Side-chain changes in a minibinder for a Bordetella YcgR PilZN domain

The surface covered by this 63-residue minibinder is mostly β-sheet, bordered by loops and part of a helix, with both hydrophobic and charged side chains exposed. It belongs to the type III secretion system flagellar brake protein YcgR, a PilZN domain-containing protein from Bordetella. All structures here are models, and every effect on binding is a computed estimate that no experiment has tested.

Target sequence: MHSATDPSDHESWLQSGSDIRHALSSLSHPASLVQARDDRGMQWAVRVLGLDARSRLFFWRPDGTDVRQADTLAQRLASAPLEFTAKAHDGAWMQFRTERPSVVRFDDGSMLMVSPFPTRLRREFGAH

Starting binder: RRPITALEVELDLLSPAVKRRVERLIVAFAARVYAEENGGEVPPELLPEANDDDFEFFYELWQ

This is the structural model for those sequences.
């Protein structure tokens, strides 16, 4: 049972590492919908693949993109901090900003985006 | 027939120990997926990272 917040504070910010880890972990569910937005306002569907809580890093890739487009897009997305917006499978809406990602390339041509955890994460339940 | 290895990692803000951990975790999990697809097993030297409780990875989403 919670008091109503004023209209400017409808968001709920998570700031503890444990709360942020839990929120990010929920985005790895295949039904989650996640987008990354660059500093020019362009948005891209992404797929959160996991995390390492000890290093405070999460792993993701651009969604639905072939290898050549993915490499070009990955370099663009790695050039600046990103803003993520998401709807987790439990219905929560999330928004957070992270420093620029790193790119890991594997010998089979696949790649992975690696981003630090955000310092804070906005999460709302019941927003439809 | 070897596990996937990372050819290039750019982790500019990370200490060398953290970078090594990330590389090992990613390689270990890729080896786990490779073994599952080809009927093999993860090399024993990678099992600790493949089963690390602080690490979560959903390979089905990585294509």
């Amino acid at each position: 049972m919670h008091s109503a917040t004023d209209p400017s504070d409808h968001e709920s910010w998570l700031q503890s590492g444990s709360d942020i880890r839990h929120a990010l972990s929920s985005l790895s569910h295949p039904a989650s919908l996640v987008q990354a937005r660059d500093d020019r306002g362009m948005q891209w569907a992404v797929r959160v693949l996991g995390l390492d809580a000890r290093s405070r890093l999460f792993f993701w890739r651009p969604d639905g993109t072939d290898v050549r487009q993915a490499d070009t897009l990955a370099q663009r997305l790695a050039s600046a901090p990103l803003e993520f917006t998401a709807k987790a499978h439990d219905g929560a809406w999330m928004q957070f900003r992270t420093e620029r990602p790193s790119v890991v390339r594997f010998d089979d041509g696949s790649m992975l985006m690696v981003s630090p955890f955000p310092t804070r994460l906005r999460r709302e339940f019941g927003a439809h | 027939r070897r596990p996937i290895t990372a050819l290039e990692v750019e982790l500019d803000l990370l200490s060398p120990a953290v970078k090594r951990r990330v590389e090992r975790l990613i390689v270990a999990f890729a080896a786990r997926v490779y073994a599952e697809e080809n009927g093999g097993e993860v090399p024993p030297e990678l099992l600790p990272e493949a089963n690390d409780d602080d690490f979560e990875f959903f390979y089905e989403l990585w294509q």

The binder's first strand pairs with target Val103 and Arg105, its second pairs with target Leu49 and Leu51, and a helix lies against the surface between them. Each round alters the current lead, the best design so far.

1. What happens when binder Phe55 goes to Val and Phe58 to Leu? Result: Predicted affinity decreases sharply, and the starting design remains the current lead. In its second strand, Phe55 rests on target Phe59 and Phe58 on target Ser28. The variant cannot be placed reliably on the target. Lost aromatic surface is a plausible cause, but the two changes cannot be judged separately.

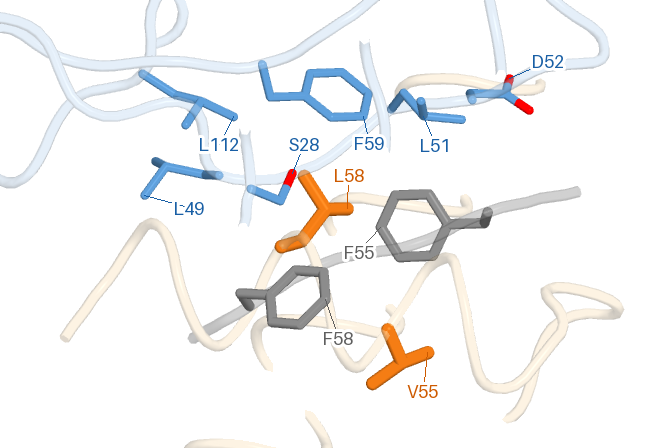
Phe55 to Val and Phe58 to Leu overlaid on the earlier pose, with old side chains gray, new ones orange, and target residues including Ser28 and Phe59 blue. Here and below, any dashes link polar atoms that lie close in one sampled model; only those that persist from model to model count as bonds in the text.

2. How does the binder fare with Glu8 to Arg and Phe55 to Tyr? Result: It is expected to be a stronger binder and becomes the current lead. Arg8 keeps the backbone pairing with target Arg105 but replaces a salt bridge with neighboring positive charges. Tyr55 meets target Phe59 as Phe did, and binder Phe29 gains contact with target Phe106. The contacts at the changed positions do not explain the gain.

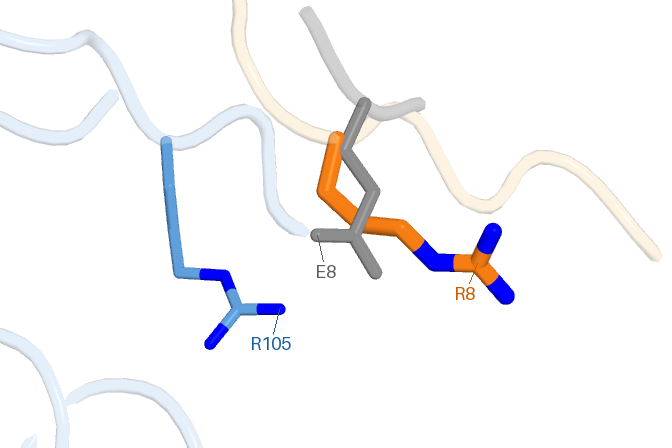
Glu8 to Arg beside target Arg105.

3. What follows from Tyr55 to Arg together with Gln63 to Trp? Result: The pair is predicted to be very harmful and is dropped. Tyr55 lies against target Phe59, while the terminal Gln63 has a backbone hydrogen bond with target Arg47. No dependable model of the new complex emerges. A charged Arg probably suits the Phe59 surface poorly, though Trp63 may contribute.

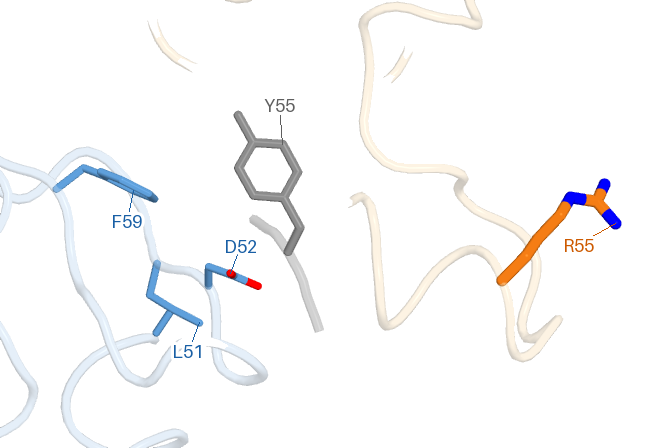
Tyr55 to Arg overlaid on the earlier pose, near target Leu51, Asp52 and Phe59.

4. What does Ala6 to Ser do on its own? Result: Predicted affinity decreases, so the current lead keeps Ala. Ala6 sits against target Phe106, whereas Ser only grazes that ring and target Asp107. In this setting, adding a polar hydroxyl seems to loosen a small hydrophobic contact.

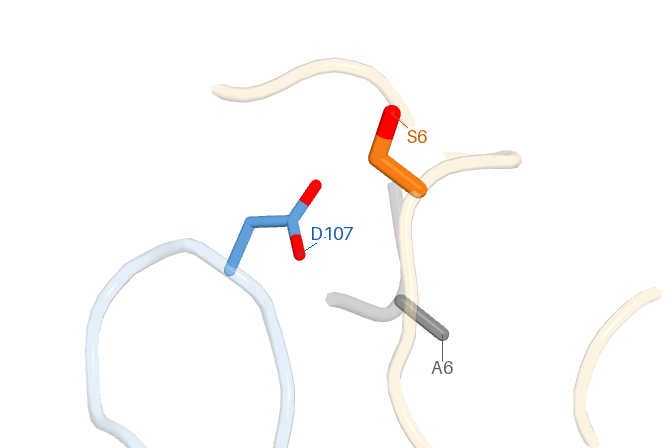
Ala6 to Ser near target Asp107, with the old binder overlaid on the new pose.

5. How do Thr5 to His, Asp53 to Trp and Glu56 to Phe affect the design? Result: A much weaker binder is expected, and none of the changes is kept. In the current lead, Thr5 and Asp53 form backbone hydrogen bonds with target Asp107 and Arg21, respectively. Glu56 makes a salt bridge with target Arg21 and a hydrogen bond to target Ser25. Phe can supply neither, which may be part of the cost, but the variant's binding position is too uncertain to say.

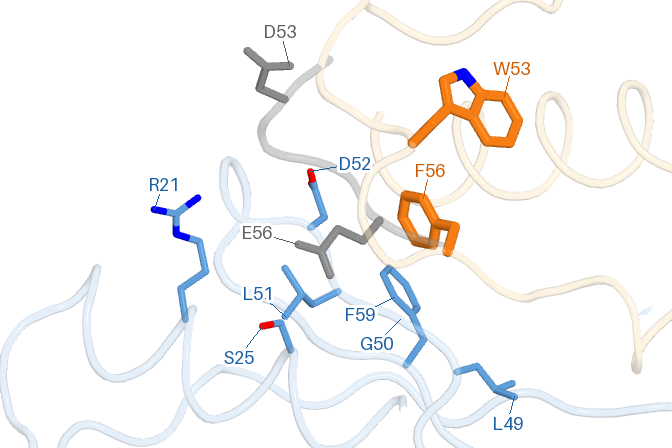
Asp53 to Trp and Glu56 to Phe, with target residues including Arg21, Ser25 and Leu51.

6. What is the effect of Val18 to Gln, Leu25 to Met and Trp62 to Phe? Result: Predicted affinity decreases greatly, leaving the current lead in place. Val18 is marginal to the interface and Leu25 touches target Asp52, while Trp62 spreads across target Leu49, Arg61, Phe106 and Ser110 through Leu112. Shrinking that broad ring is a natural suspect, although it is not tested alone and the variant has no trustworthy bound model.

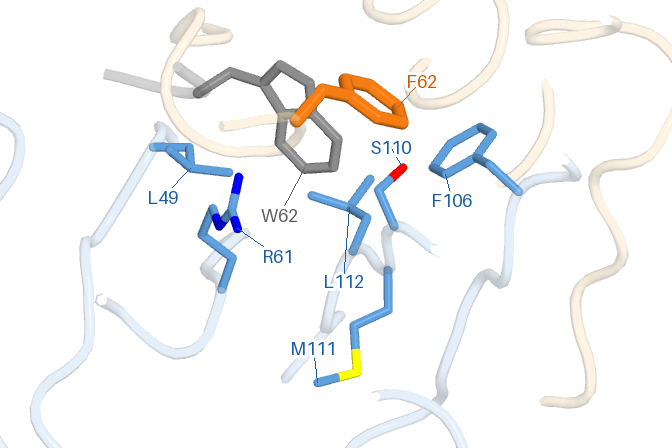
Trp62 to Phe overlaid on the earlier pose, among target residues including Leu49, Phe106 and Leu112.

7. What comes of Ala6 to Leu, Leu13 to Ala and Glu56 to Leu? Result: The set is predicted to be harmful and is discarded. Position 6 loses its contact with target Phe106, and Ala13 no longer reaches target Arg100. Leu56 preserves the backbone pairing with target Leu51 but gives up the polar bonds to target Arg21 and Ser25. Any of these losses could matter.

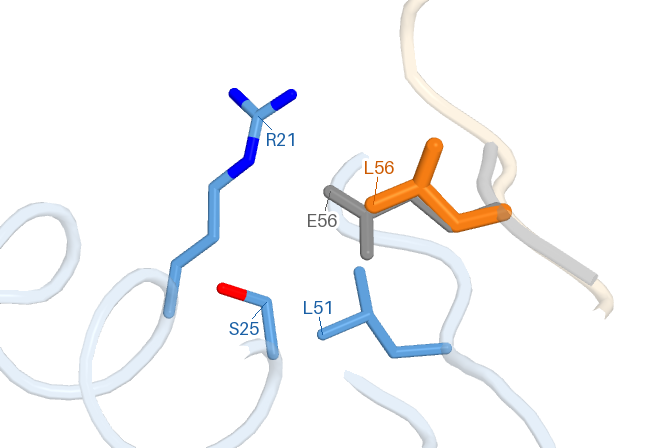
Glu56 to Leu beside target Arg21, Ser25 and Leu51.

8. How does a variant with Leu7 to Phe and Tyr55 to Leu compare? Result: It is expected to be a weaker binder, so the current lead stands. Phe7 touches target Val104 and Phe106 but lacks the backbone bond that Leu7 makes with target Arg105. Leu55 contacts target Asp52 in place of Phe59. Disturbed strand pairing and lost ring-to-ring contact are both reasonable explanations.

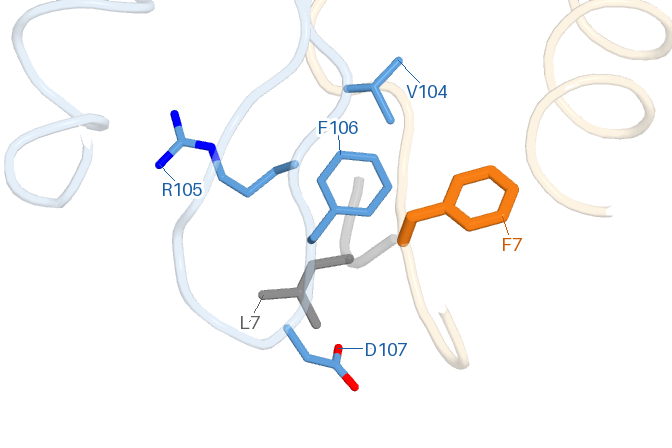
Leu7 to Phe alongside target Val104 through Asp107.

9. What happens with Val9 to Tyr and Phe29 to Gln? Result: Predicted affinity decreases steeply, and neither change is retained. Val9 lies on target Val104, and Phe29 reaches from the helix to target Phe106. Added bulk could spoil the first contact and polarity the second, but the model gives no clear placement in which to check.

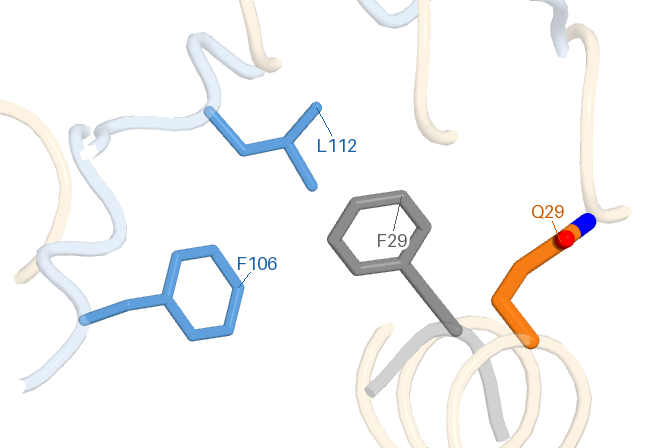
Phe29 to Gln overlaid on the earlier pose, near target Phe106 and Leu112.

10. What do binder changes Val9 to Leu, Asp52 to Gln and Phe57 to Val bring? Result: Together they are predicted to be very harmful, and the current lead is unchanged. Val9 and Phe57 cover target Val104 and Leu49, respectively, while binder Asp52 forms a salt bridge with target Arg54. The variant's position is unresolved, so reshaped packing and the missing charge both remain possible causes.

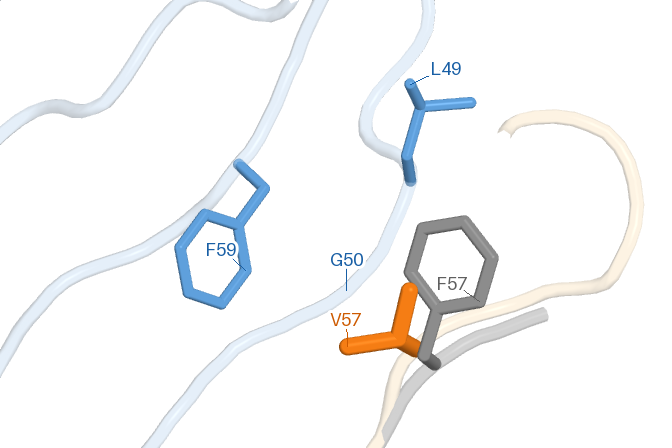
Phe57 to Val near target Leu49, Gly50 and Phe59.

11. How does the design respond to Leu7 to Ala, Leu11 to Ser and Tyr55 to Phe? Result: Predicted affinity increases greatly, and all three changes enter the current lead. Ala7 still touches target Phe106. Its backbone bond to target Arg105 is lost, but binder Thr5 and Ala6 gain hydrogen bonds with target Asp107. Ser11 hydrogen-bonds to target Ser102, which Leu only brushes, and Phe55 contacts target Asp52 as well as Phe59. Smaller side chains may let the first strand and its flanking loops settle better, though no single change can claim the gain.

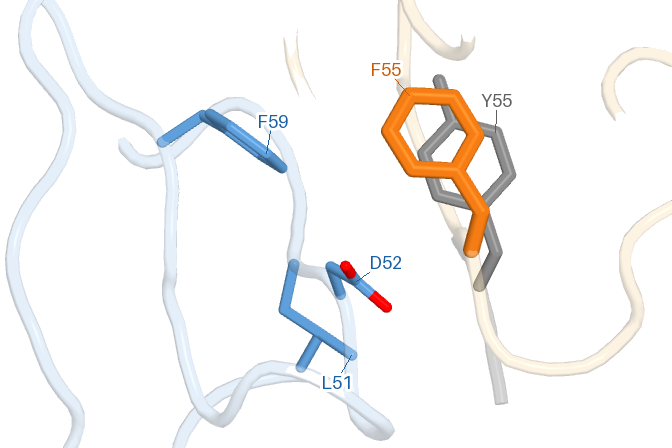
Tyr55 to Phe beside target Leu51, Asp52 and Phe59.

12. What is the outcome of Phe55 to Tyr with Gln63 to Tyr? Result: A weaker binder is expected, and both changes are set aside. Either ring at position 55 meets target Asp52 and Phe59. Tyr63 loses a faint contact with target Arg61, and binder Trp62 loses its backbone hydrogen bond to that residue. The cost could lie in the tail or in the added hydroxyl at position 55.

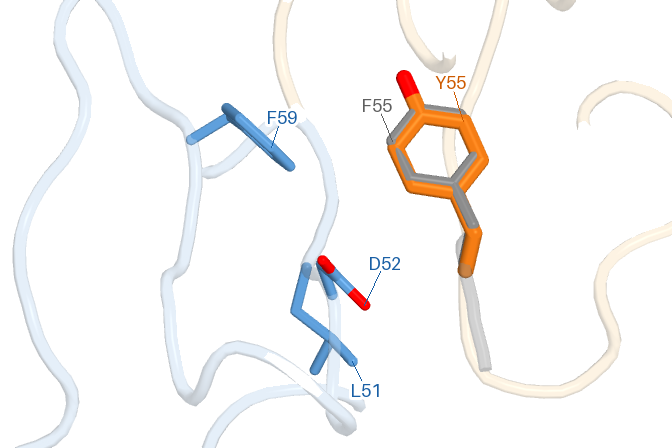
Phe55 to Tyr beside target Leu51, Asp52 and Phe59.

13. What happens when Ala6 to Ser is paired with Ile26 to Leu? Result: The combination is predicted to be helpful and becomes the current lead. Ser6 retains the backbone bonds to target Asp107, while Leu26 adds target Val104 to the contacts Ile makes with target Phe59 and Phe106. Leu's different branching may fit this hydrophobic patch better. Ser6 alone is unfavorable in round 4, but its surroundings have since changed, so its share here is unknown.

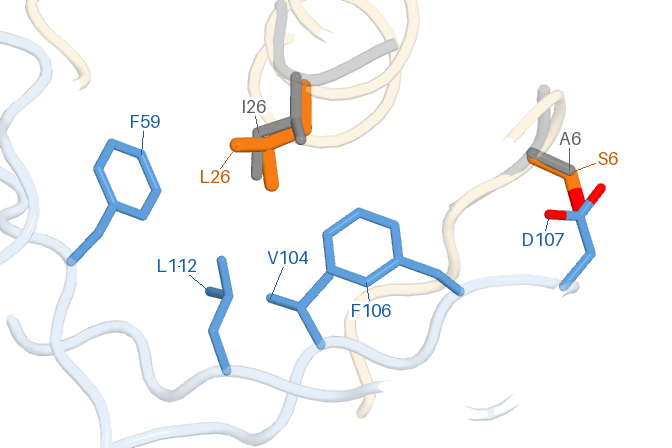
Ala6 to Ser and Ile26 to Leu, with target Phe59, Val104, Phe106, Asp107 and Leu112.

14. How do binder changes Arg21 to Gln and Asp54 to Met play out? Result: Predicted affinity decreases, and the charged residues stay. Binder Arg21 forms a salt bridge with target Asp52, as binder Asp54 does with target Arg54. Gln21 scarcely reaches the target, while Met54 keeps the backbone bond to target Ala53 and lies against that loop. Packing apparently does not make up for the lost charge pairs.

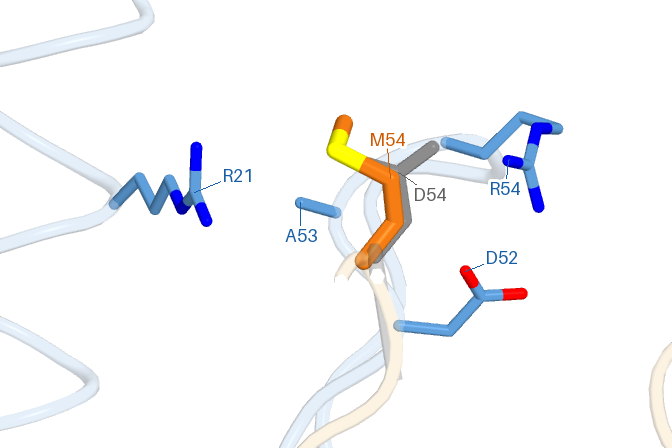
Binder Asp54 to Met near target Arg21, Asp52, Ala53 and Arg54.

15. What if binder Arg21 goes to Trp and binder Asp52 to Trp? Result: This is predicted to be harmful and is not carried forward. Trp21 still lies against target Arg54 but offers target Asp52 a hydrogen bond in place of a salt bridge. Position 52, already peripheral, makes no lasting contact as Trp. Together with round 14, this suggests that a positive charge is useful at binder position 21.

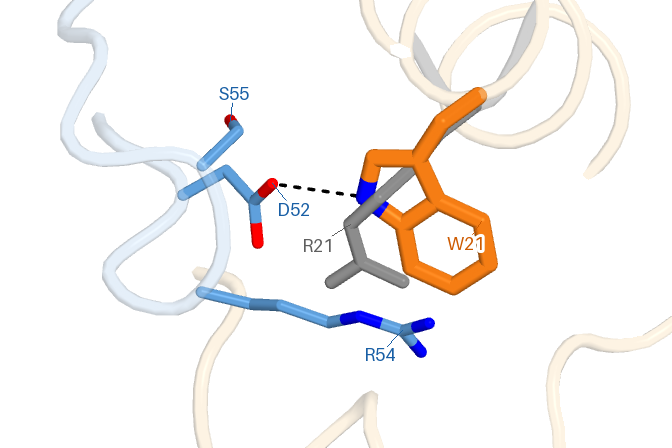
Binder Arg21 to Trp near target Asp52, Arg54 and Ser55.

16. What does Ile4 to Met do? Result: The change is predicted to be harmless but offers no clear gain, so Ile stays. Both side chains rest on target Phe106 and Asp108, suggesting that this loop position accepts either hydrophobic shape.

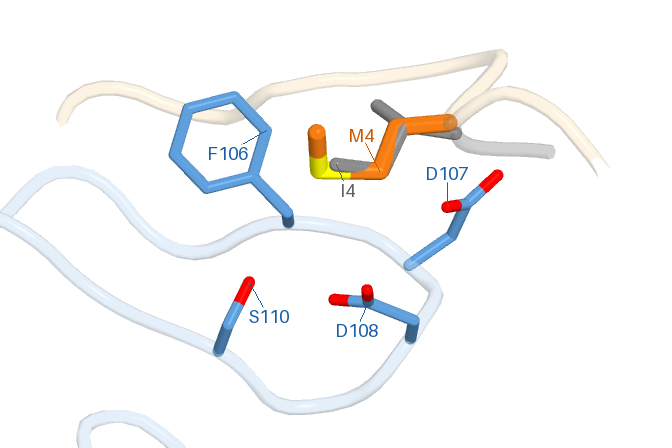
Ile4 to Met beside target Phe106, Asp107, Asp108 and Ser110.

17. How does the binder fare with Ala7 to Gln, Val9 to Tyr and Phe55 to Val? Result: It is expected to be a weaker binder, and the current lead holds. Gln7 and Tyr9 only skim the target strand where Ala and Val sit against Phe106 and Val104, and backbone bonds to target Asp107 are lost nearby. Val55 touches target Asp52 instead of Phe59. Both binder strands appear to fit less closely.

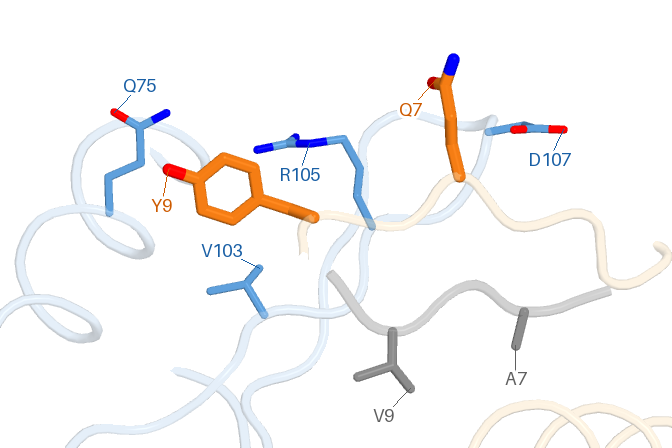
Ala7 to Gln and Val9 to Tyr near target Gln75, Val103, Arg105 and Asp107, with the old binder overlaid on the new pose.

18. What is the effect of Ala30 to Phe? Result: Predicted affinity increases, and the change is kept. Ala30 has no consistent contact with the target, whereas Phe reaches from the helix to target Phe106. Binder Trp62 also gains contact with target Ser110 and Met111. As the only change, Phe30 earns the credit, probably by covering more of an aromatic surface.

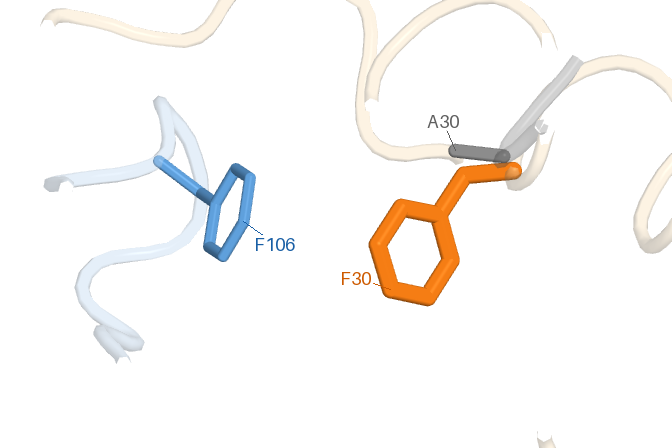
Ala30 to Phe beside target Phe106.

The design from round 18 is the best overall, with predicted affinity far above that of the start. It carries Ala6 to Ser, Leu7 to Ala, Glu8 to Arg, Leu11 to Ser, Ile26 to Leu and Ala30 to Phe, with position 55 back at Phe.

Final binder: RRPITSARVESDLLSPAVKRRVERLLVAFFARVYAEENGGEVPPELLPEANDDDFEFFYELWQ

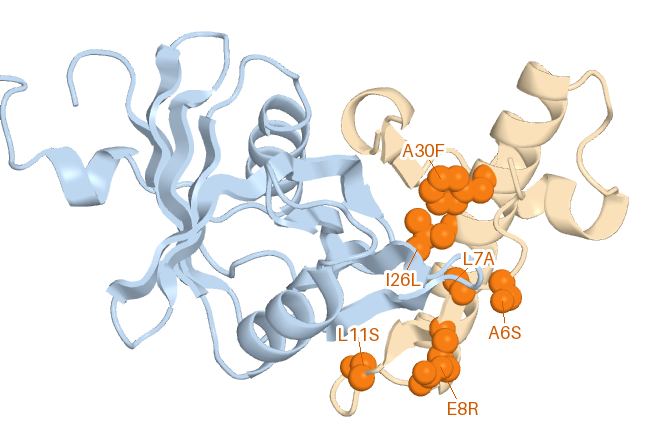
The final complex, with the target pale blue, the binder pale orange and side chains that differ from the start as orange spheres.

The predictions favor a binder that pairs with both target strands and covers the hydrophobic surface between them. Along the first binder strand and the loop after it, they favor compact residues: Ala7 at target Phe106, Val9 at target Val104 and a hydrogen-bonding Ser11 at target Ser102. From the helix, they favor larger hydrophobic groups, Leu26 and Phe30, over target Phe106. The best models also keep aromatic residues at binder positions 55, 57, 58 and 62, against target Phe59, Leu49, Leu112 and Ser28.

Around this core, the favored side chains match the target's charges: binder Glu56 with target Arg21, binder Arg21 with target Asp52, and an acidic binder loop near target Arg54. The evidence for these pairs, the compact residues and the original aromatics comes from combined changes, so their individual importance is uncertain. The predictions argue against crowding positions 7 and 9, removing those charge pairs, or replacing the interface rings with smaller or charged side chains.